The target was a CesT family type III secretion system chaperone from Arsenophonus.

Target sequence: MRDEFAAQLTLLYENIGLQLPINFNQIDFSIRVDGKFSVRLIEYPVGRLVLCTVLQTISQEKILELMKFNLINHQMHQPVLAISDDKQLVIWQGFTDMVFSEKNLIGRFDEFVQFSELMLEIIA

Starting nanobody binder, numbered sequentially along the chain: EVQLVESGGGLVQPGRSLTLSCAASGFTFRYAEMGWYRQAPGKQRELVAAIADTDTWYADSVKGRFTISRDNAKNSIYLQMNSLRPEDTALYYCAAFDVFSVKGYWGQGTQVTVSS

The two are predicted to dock like this:
Amino acid sequence: MRDEFAAQLTLLYENIGLQLPINFNQIDFSIRVDGKFSVRLIEYPVGRLVLCTVLQTISQEKILELMKFNLINHQMHQPVLAISDDKQLVIWQGFTDMVFSEKNLIGRFDEFVQFSELMLEIIA
Amino acid sequence: EVQLVESGGGLVQPGRSLTLSCAASGFTFRYAEMGWYRQAPGKQRELVAAIADTDTWYADSVKGRFTISRDNAKNSIYLQMNSLRPEDTALYYCAAFDVFSVKGYWGQGTQVTVSS
């Protein structure tokens, strides 16, 4: 539901000390991380939160190297690596859990940021 | 070039019906999430209805009166608006989220005015 998405946005912005944008009913929102990249907070499908970072274009050789991160991973909920139509590296994570604690949301956001930082270091 | 072109707006009396259309081009339509937003004077833009594949969502204020539908062969979405009320008066926008480019797009809007 849209109420859940709005609550998740509010929680994340408040936790990092930012004010929620005035136009709350936008398609997506963005949180800047240390001047390095932005994490987009996308409502897709309606009512569901997707975290998304779009990085630079990368070479085909680097794509093959990065696909190893999409292998089976038993340790945590790892984000998915993809390539956009614009040939940019995309990192995304959807939340399919129907019940989501506030601590779990913040924790998953932090893990998403850490993974995105690692990807940025690898492609740099 | 991505284009979203709305049509079908107009002046109608309360209780009547109207169908809005949005023709889309410049992206892979079949996999996009599509929606209708509206903005009344002095108010914020609000989501009215959305469709992703076959899953639909409606704002409480229009549920049971409005129906969103999608025609992939014509790259179009529609909003059937029944039992129109003066509070439905607004500029109606078609919107798209294209998953392959990870980008959102807006149309220019079509005016719906419900007035005696």
């Amino acid at each position: 539901m849209r109420d859940e998405f709005a609550a998740q946005l509010t929680l994340l912005y408040e936790n990092i000390g930012l004010q929620l944008p005035i136009n709350f009913n936008q398609i997506d929102f963005s949180i800047r991380v240390d001047g390095k990249f932005s994490v987009r907070l996308i409502e897709y499908p309606v009512g569901r939160l997707v975290l998304c970072t779009v990085l630079q274009t990368i070479s085909q050789e680097k794509i093959l190297e990065l696909m190893k991160f999409n292998l089976i991973n038993h340790q945590m909920h790892q984000p998915v690596l993809a390539i956009s139509d614009d040939k940019q590296l995309v990192i995304w994570q959807g939340f399919t859990d129907m019940v989501f604690s506030e601590k779990n949301l913040i924790g998953r956001f932090d893990e998403f940021v850490q993974f995105s930082e690692l990807m940025l270091e690898i492609i740099a | 070039e991505v284009q979203l072109v709305e049509s079908g707006g107009g002046l109608v009396q309360p209780g009547r019906s109207l169908t809005l259309s949005c023709a889309a081009s410049g992206f892979t339509f079949r996999y996009a999430e599509m929606g209708w937003y509206r903005q009344a004077p002095g108010k914020q833009r609000e989501l009215v209805a959305a469709i992703a594949d076959t899953d639909t969502w409606y704002a409480d204020s229009v549920k049971g009166r409005f129906t969103i539908s999608r025609d992939n062969a014509k790259n179009s979405i529609y909003l059937q608006m029944n039992s129109l009320r003066p509070e439905d008066t607004a500029l109606y926008y078609c919107a798209a989220f294209d998953v392959f480019s990870v980008k959102g797009y807006w149309g220019q809007g079509t005016q719906v005015t419900v007035s005696s």

All structures and effects on binding described here were computed, not measured.

The first trial changed the binder's tyrosine 105 to arginine, in the CDR3 loop, where the tyrosine only grazed the target's Ile27. Predicted binding moved downward, and the starting design remained the parent, the best so far and the basis for the next trial. The variant could not be placed reliably on the target, and so faint an original contact did not explain the loss.

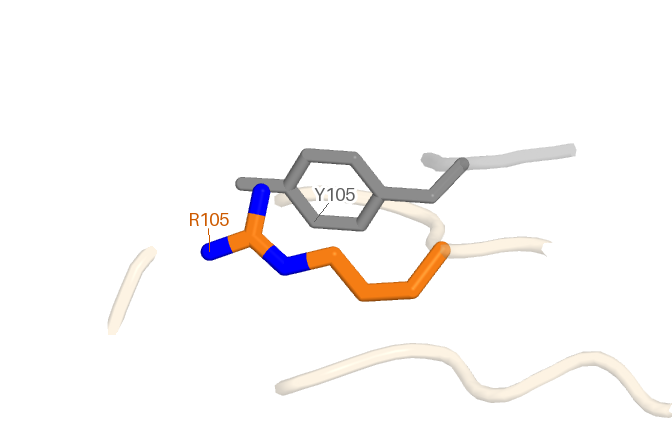
Tyrosine 105 to arginine, with the old side chain gray and the new one orange; target residues, blue in close-ups, were too distant to draw. In every panel, a dashed line is a polar contact in that particular model; some don't hold up in repeat predictions, and the text doesn't count them.

The second trial made two mutations in CDR2, alanine 52 to lysine and tryptophan 57 to serine. The alanine had brushed the target's Pro45, while the tryptophan lay against its Arg2 and Val46. Modelled binding under this pair was severely impaired, and the parent was kept. No dependable complex emerged. Losing the broad tryptophan ring was a plausible cost, although the lysine may have contributed.

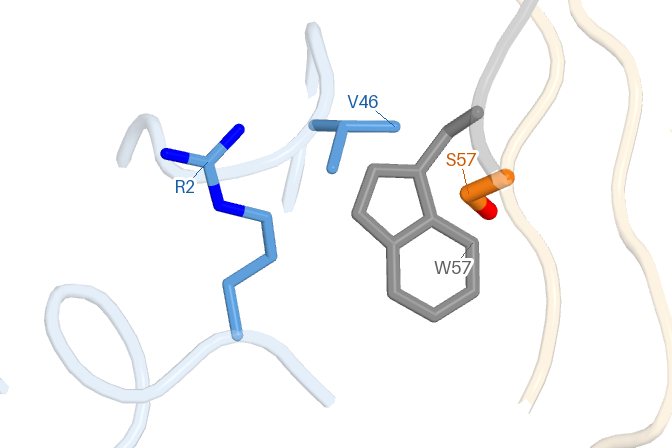
Tryptophan 57 to serine, with the target's Arg2 and Val46.

The third trial changed tyrosine 31 to leucine, at a CDR1 position in marginal contact with the target's Tyr44. In the prediction this was a setback, and the leucine was dropped. The variant's placement was uncertain, and the contacts offered no clear reason for the result.

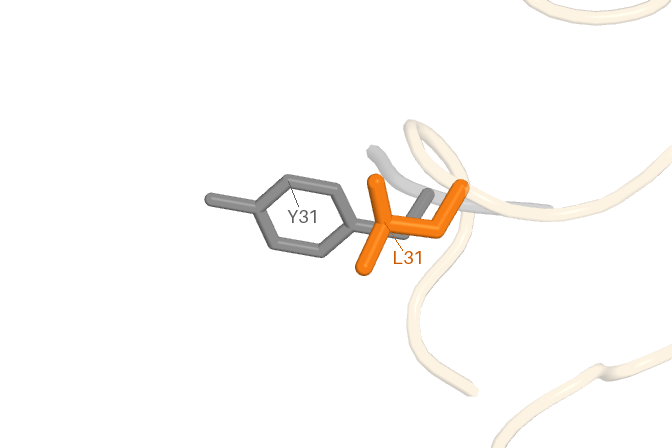
Tyrosine 31 to leucine, with no target residue near enough to draw.

The fourth trial combined alanine 96 to leucine with tyrosine 105 to lysine. Both original CDR3 residues lightly touched the target's Ile27. Together the mutations greatly weakened predicted binding, and neither was retained. Without a trustworthy structure, crowding by the larger leucine remained a guess, inseparable from the effect of replacing the tyrosine.

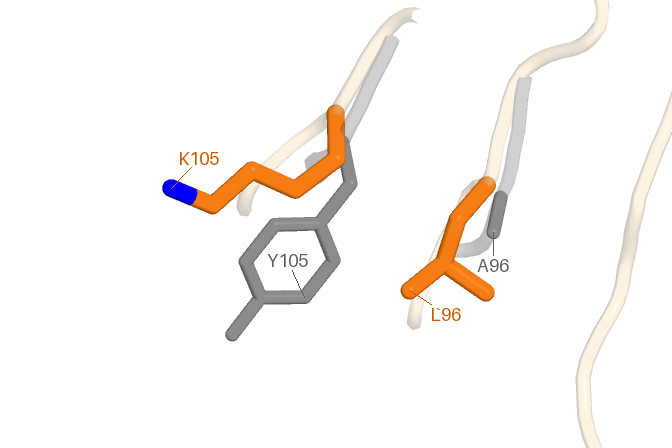
Alanine 96 to leucine and tyrosine 105 to lysine, overlaid on the parent's pose, with no target residue in drawing range.

The fifth trial changed alanine 52 to phenylalanine, at the edge of the target's Pro45, and tryptophan 57 to asparagine, where the ring covered the target's Arg2 and Val46. For this pair, computed binding was lower, so the parent stood. The new contacts could not be established. Asparagine probably could not replace the tryptophan's nonpolar surface, but neither mutation was tested alone.

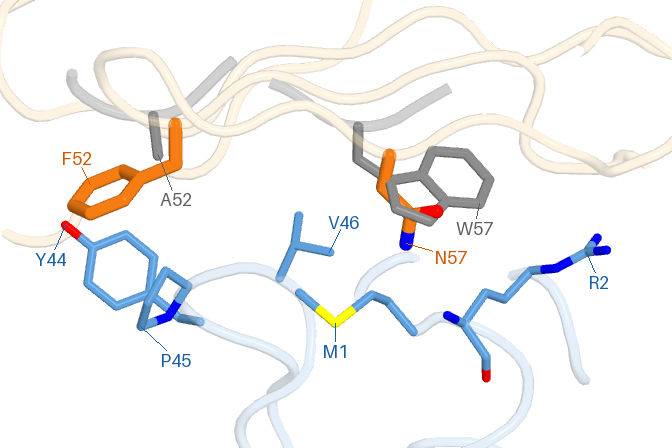
Tryptophan 57 to asparagine and alanine 52 to phenylalanine, with target residues including Arg2, Tyr44, Pro45 and Val46.

The sixth trial changed phenylalanine 100 to leucine in CDR3, where the binder's backbone formed a hydrogen bond with the backbone of the target's Asp85. With this mutation, the complex was expected to be about as stable as before, and the parent stayed. Leucine kept the hydrogen bond and rested against Asp85, while the binder's Asp98 no longer sat near that like charge. A bond between backbones needs no particular side chain, which may explain the tolerance.

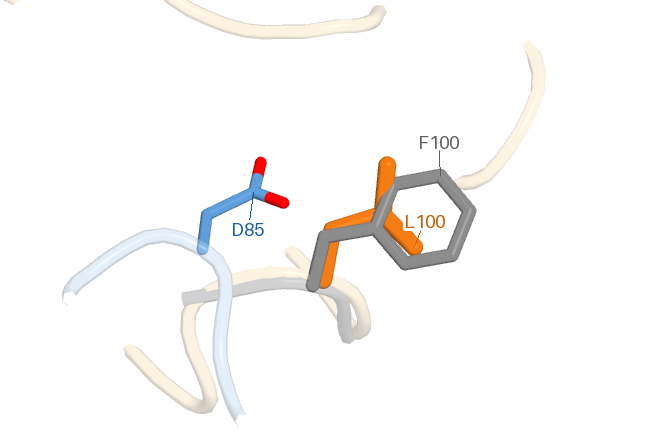
Phenylalanine 100 to leucine, with the target's Asp85.

The seventh trial paired phenylalanine 97 to tyrosine with glycine 104 to glutamate, both in CDR3. The phenylalanine had nestled against the target's Ile42 and Tyr44, and the glycine just reached its Ile27. The predicted direction was steeply downward, and both mutations were discarded. No binding arrangement was well supported. A hydroxyl in a nonpolar contact, or a new negative charge near the target's Asp28, could have been responsible.

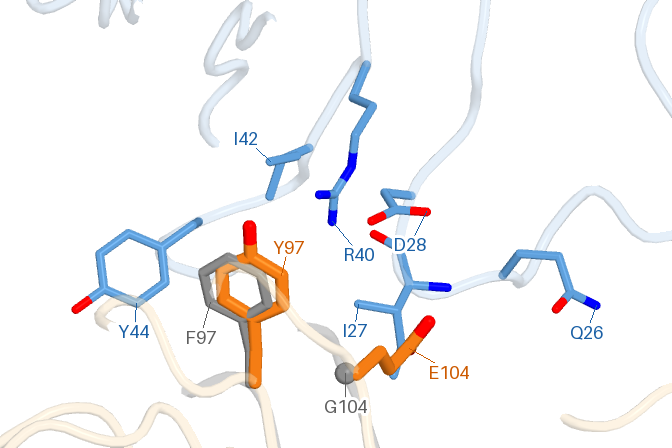
Phenylalanine 97 to tyrosine and glycine 104 to glutamate, overlaid on the parent's pose, with target residues including Ile27, Asp28, Ile42 and Tyr44.

The eighth trial changed alanine 50 to proline in CDR2 and valine 99 to aspartate in CDR3. The alanine had skimmed the target's Val46, and the valine leaned on its Tyr44. Binding under these mutations was predicted to be impaired, leaving the parent in place. The bound geometry was unclear. Proline may have strained the backbone, or aspartate may have been a poor partner for the aromatic ring.

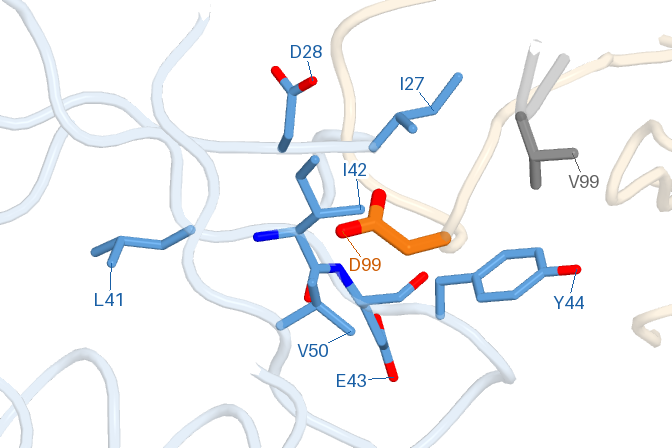
Valine 99 to aspartate, overlaid on the parent's pose, with target residues including Asp28, Ile42, Glu43 and Tyr44.

The ninth trial changed glutamate 33 to tyrosine in CDR1. The glutamate had lain along the target's Tyr44 and Pro45 and formed a hydrogen bond to the backbone of its Val46. The computed result was a major setback, and glutamate stayed. Although the variant had no reliable placement, a bulky ring seemed unlikely to reproduce both the fit and the hydrogen bond.

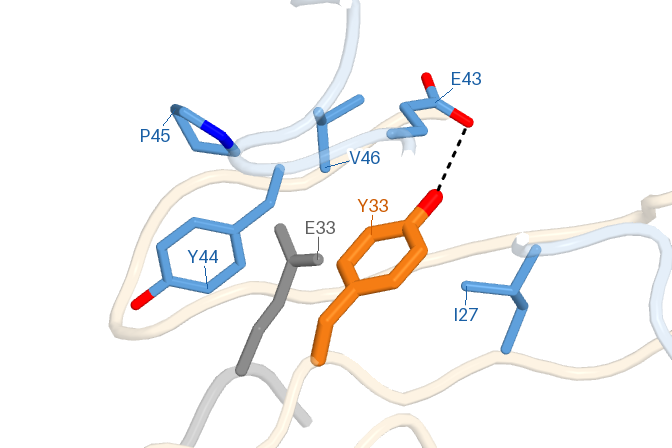
Glutamate 33 to tyrosine, with target residues including Tyr44, Pro45 and Val46.

The tenth trial joined alanine 52 to tyrosine with phenylalanine 100 to isoleucine. The alanine had scarcely met the target's Pro45, and the phenylalanine shared a backbone hydrogen bond with its Asp85. The pair sharply weakened modelled binding and was set aside. The interface was left unresolved. Tyrosine might have been too large, or isoleucine, which branches near the backbone, might have distorted CDR3.

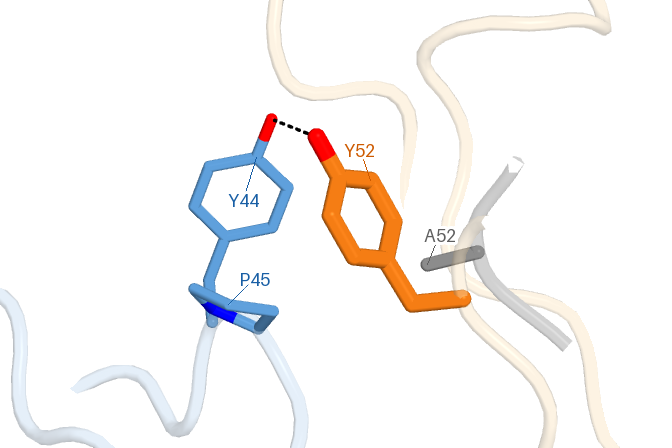
Alanine 52 to tyrosine, with the target's Tyr44 and Pro45.

The eleventh trial changed phenylalanine 97 to arginine, replacing the ring that pressed on the target's Ile42 and Tyr44. For this mutation, predicted binding was far lower, and the parent was retained. No credible complex was obtained, but the likely cost was putting a charge where the target offered hydrophobic contact.

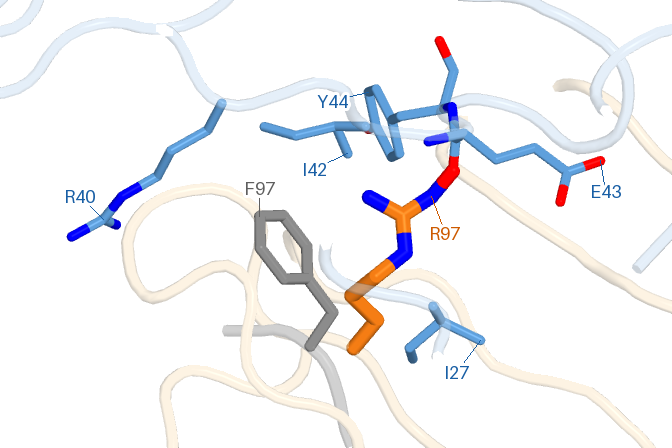
Phenylalanine 97 to arginine, with target residues including Arg40, Ile42 and Tyr44.

The twelfth trial changed tyrosine 105 to isoleucine, on the fringe of the target's Ile27. With isoleucine there, the complex was expected to be less stable, so tyrosine remained. The new contacts were uncertain. Since charged and aliphatic replacements had both fared worse, the ring perhaps supported the binder's own loop.

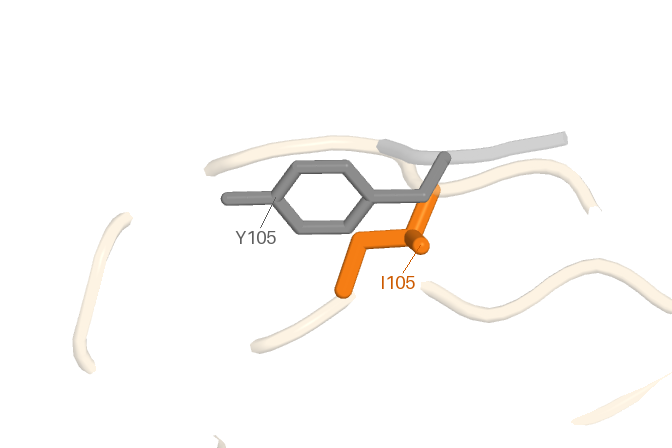
Tyrosine 105 to isoleucine, with no target residue close enough to show.

The thirteenth trial changed phenylalanine 100 to arginine, at the backbone hydrogen bond to the target's Asp85. Predicted binding moved upward, and this variant became the parent. Arginine preserved the bond, lay against Asp85 and formed a salt bridge with it, while the binder's Asp98 was no longer close to that aspartate. Leucine had done all of this except form the salt bridge, without a gain, so charge pairing was the likely cause.

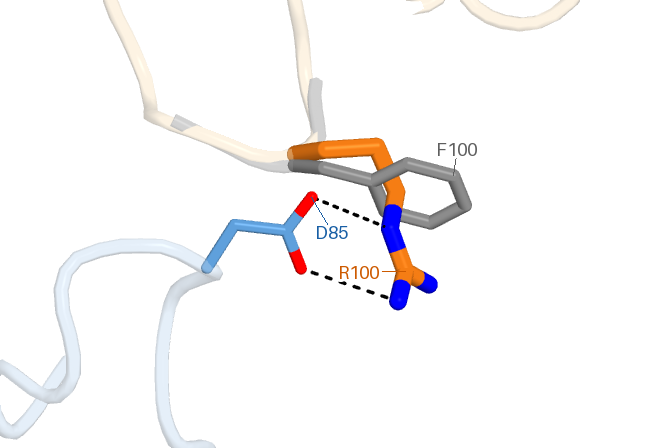
Phenylalanine 100 to arginine, with the target's Asp85.

The fourteenth trial changed alanine 52 to leucine and, in CDR3, serine 101 to arginine. The alanine had made glancing contact with the target's Pro45, and the serine with its Ser84 and Asp86. Modelled binding under the pair was improved, and both mutations were carried forward. Leucine fitted against the target's Tyr44 and Pro45, while arginine contacted its Asp85 and Asp86, forming a salt bridge with the latter. Added nonpolar contact and charge pairing could each have helped.

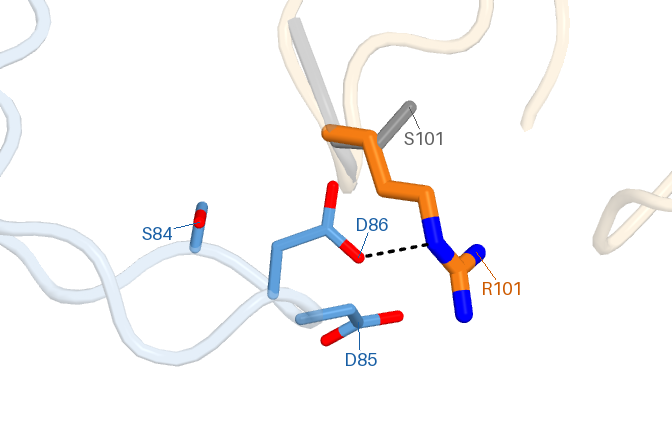
Serine 101 to arginine, with the target's Ser84, Asp85 and Asp86.

The fifteenth trial changed arginine 101 to tyrosine, where the arginine touched the target's Asp85 and paired with its Asp86. The prediction amounted to a large setback, and arginine was kept. The variant could not be positioned with confidence, but the result suggested that this acidic target loop preferred a positive charge to a neutral ring.

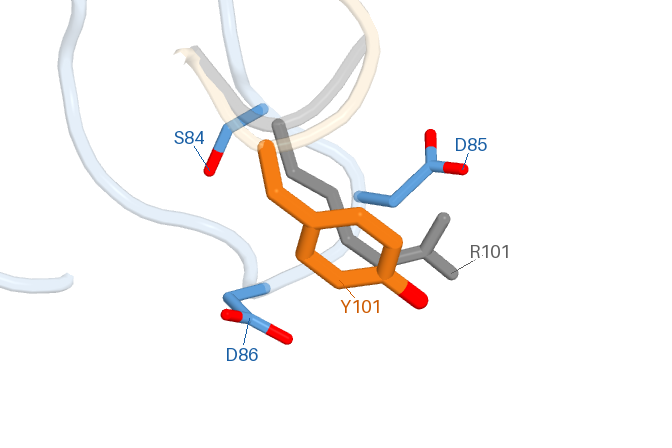
Arginine 101 to tyrosine, with the target's Ser84, Asp85 and Asp86.

The sixteenth trial combined tyrosine 31 to serine with glycine 104 to arginine. The old residues had only brushed the target's Tyr44 and Ile27, respectively. These mutations strengthened predicted binding, and both entered the parent. Serine still grazed Tyr44, whereas the new arginine settled against Ile27; the binder's Arg101 stopped leaning on the target's Asp85. Fuller contact and a positive charge near the target's Asp28 and Glu43 offered a possible explanation, though neither mutation was isolated.

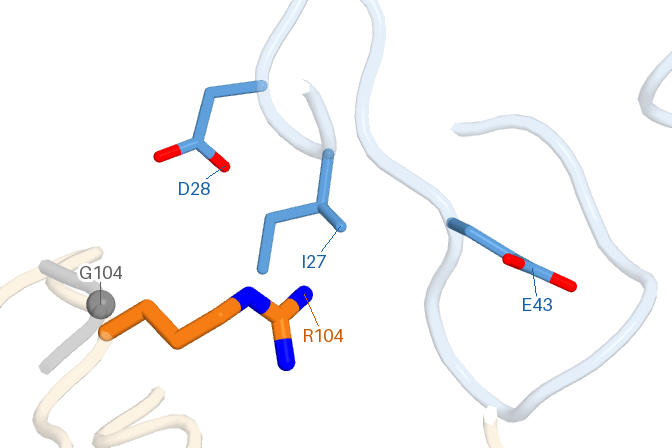
Glycine 104 to arginine, with the target's Ile27, Asp28 and Glu43.

The seventeenth trial changed glutamate 33 to methionine and phenylalanine 97 to isoleucine. The glutamate had contacted the target's Tyr44, Pro45 and Val46 backbone, and the phenylalanine its Ile42 and Tyr44. For this pair, computed binding was much lower, and the parent stood. No reliable structure resulted. Losing the glutamate's hydrogen bond, the flat aromatic surface or both may have mattered.

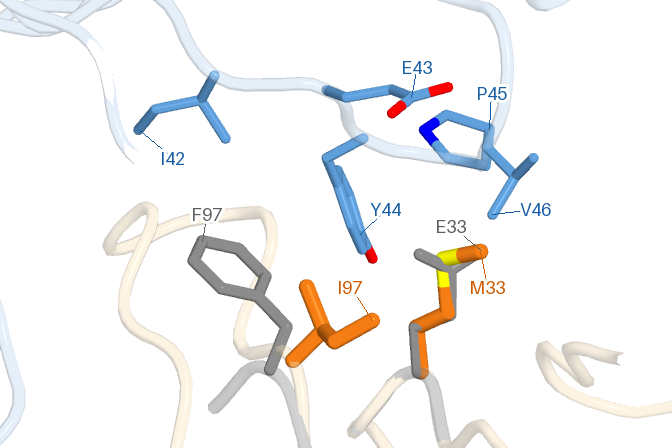
Glutamate 33 to methionine and phenylalanine 97 to isoleucine, overlaid on the parent's pose, with the target's Ile42 through Val46.

The eighteenth trial changed serine 31 to alanine and leucine 52 to valine. The serine had just reached the target's Tyr44, and the leucine rested on its Tyr44 and Pro45. With both mutations, the complex was predicted to be about as stable as before, so the parent was unchanged. Each replacement kept its predecessor's contacts, suggesting that slightly smaller side chains sufficed.

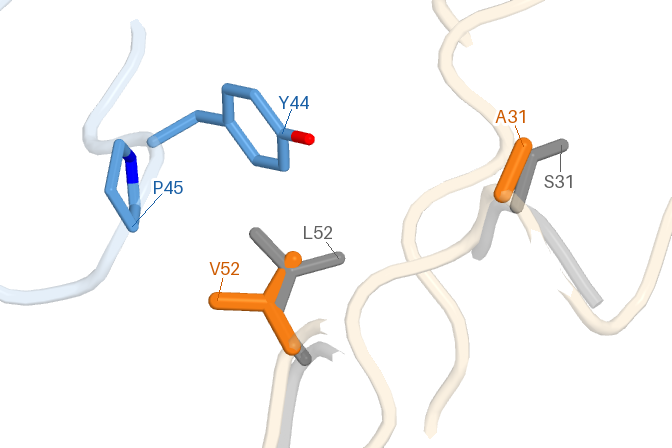
Leucine 52 to valine and serine 31 to alanine, with the target's Tyr44 and Pro45.

The best design overall came from the sixteenth trial. It carried tyrosine 31 to serine, alanine 52 to leucine, phenylalanine 100 to arginine, serine 101 to arginine and glycine 104 to arginine. Its predicted binding was far better than the starting design's, and its interface was modelled with confidence.

Best design: EVQLVESGGGLVQPGRSLTLSCAASGFTFRSAEMGWYRQAPGKQRELVAAILDTDTWYADSVKGRFTISRDNAKNSIYLQMNSLRPEDTALYYCAAFDVRRVKRYWGQGTQVTVSS

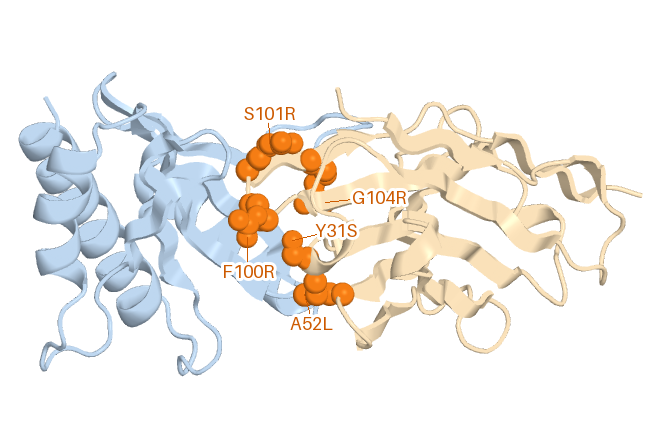
The whole final complex, with the target pale blue, the binder pale orange and side chains that differ from the start as orange spheres.

Against this target, the predictions favored positive charge in CDR3, where the binder's Arg100 paired with the target's Asp85, and the binder's Arg101 and Lys103 with the target's Asp86. They also favored keeping the binder's Glu33 for its hydrogen bond and surrounding the target's Ile42, Tyr44, Pro45 and Val46 with nonpolar binder side chains: Phe97, Val99, Trp57, and leucine or valine at 52. The binder's Arg104 and Trp106 covered the target's Ile27. Other modelled contacts went untested: the binder's Gln44 with the target's Phe24, the binder's Leu47 with the target's Arg2 and Val46, and the binder's Val102 with the target's Arg40, Cys52, Val54 and Val90.

In the binder, the predictions disfavored tyrosine at 33 or 101, arginine at 97, leucine at 31 and every tested replacement of Tyr105. With less certainty, because these mutations came in pairs, they also argued against small polar residues at 57, lysine or aromatic rings at 52, and acidic residues at 99 or 104.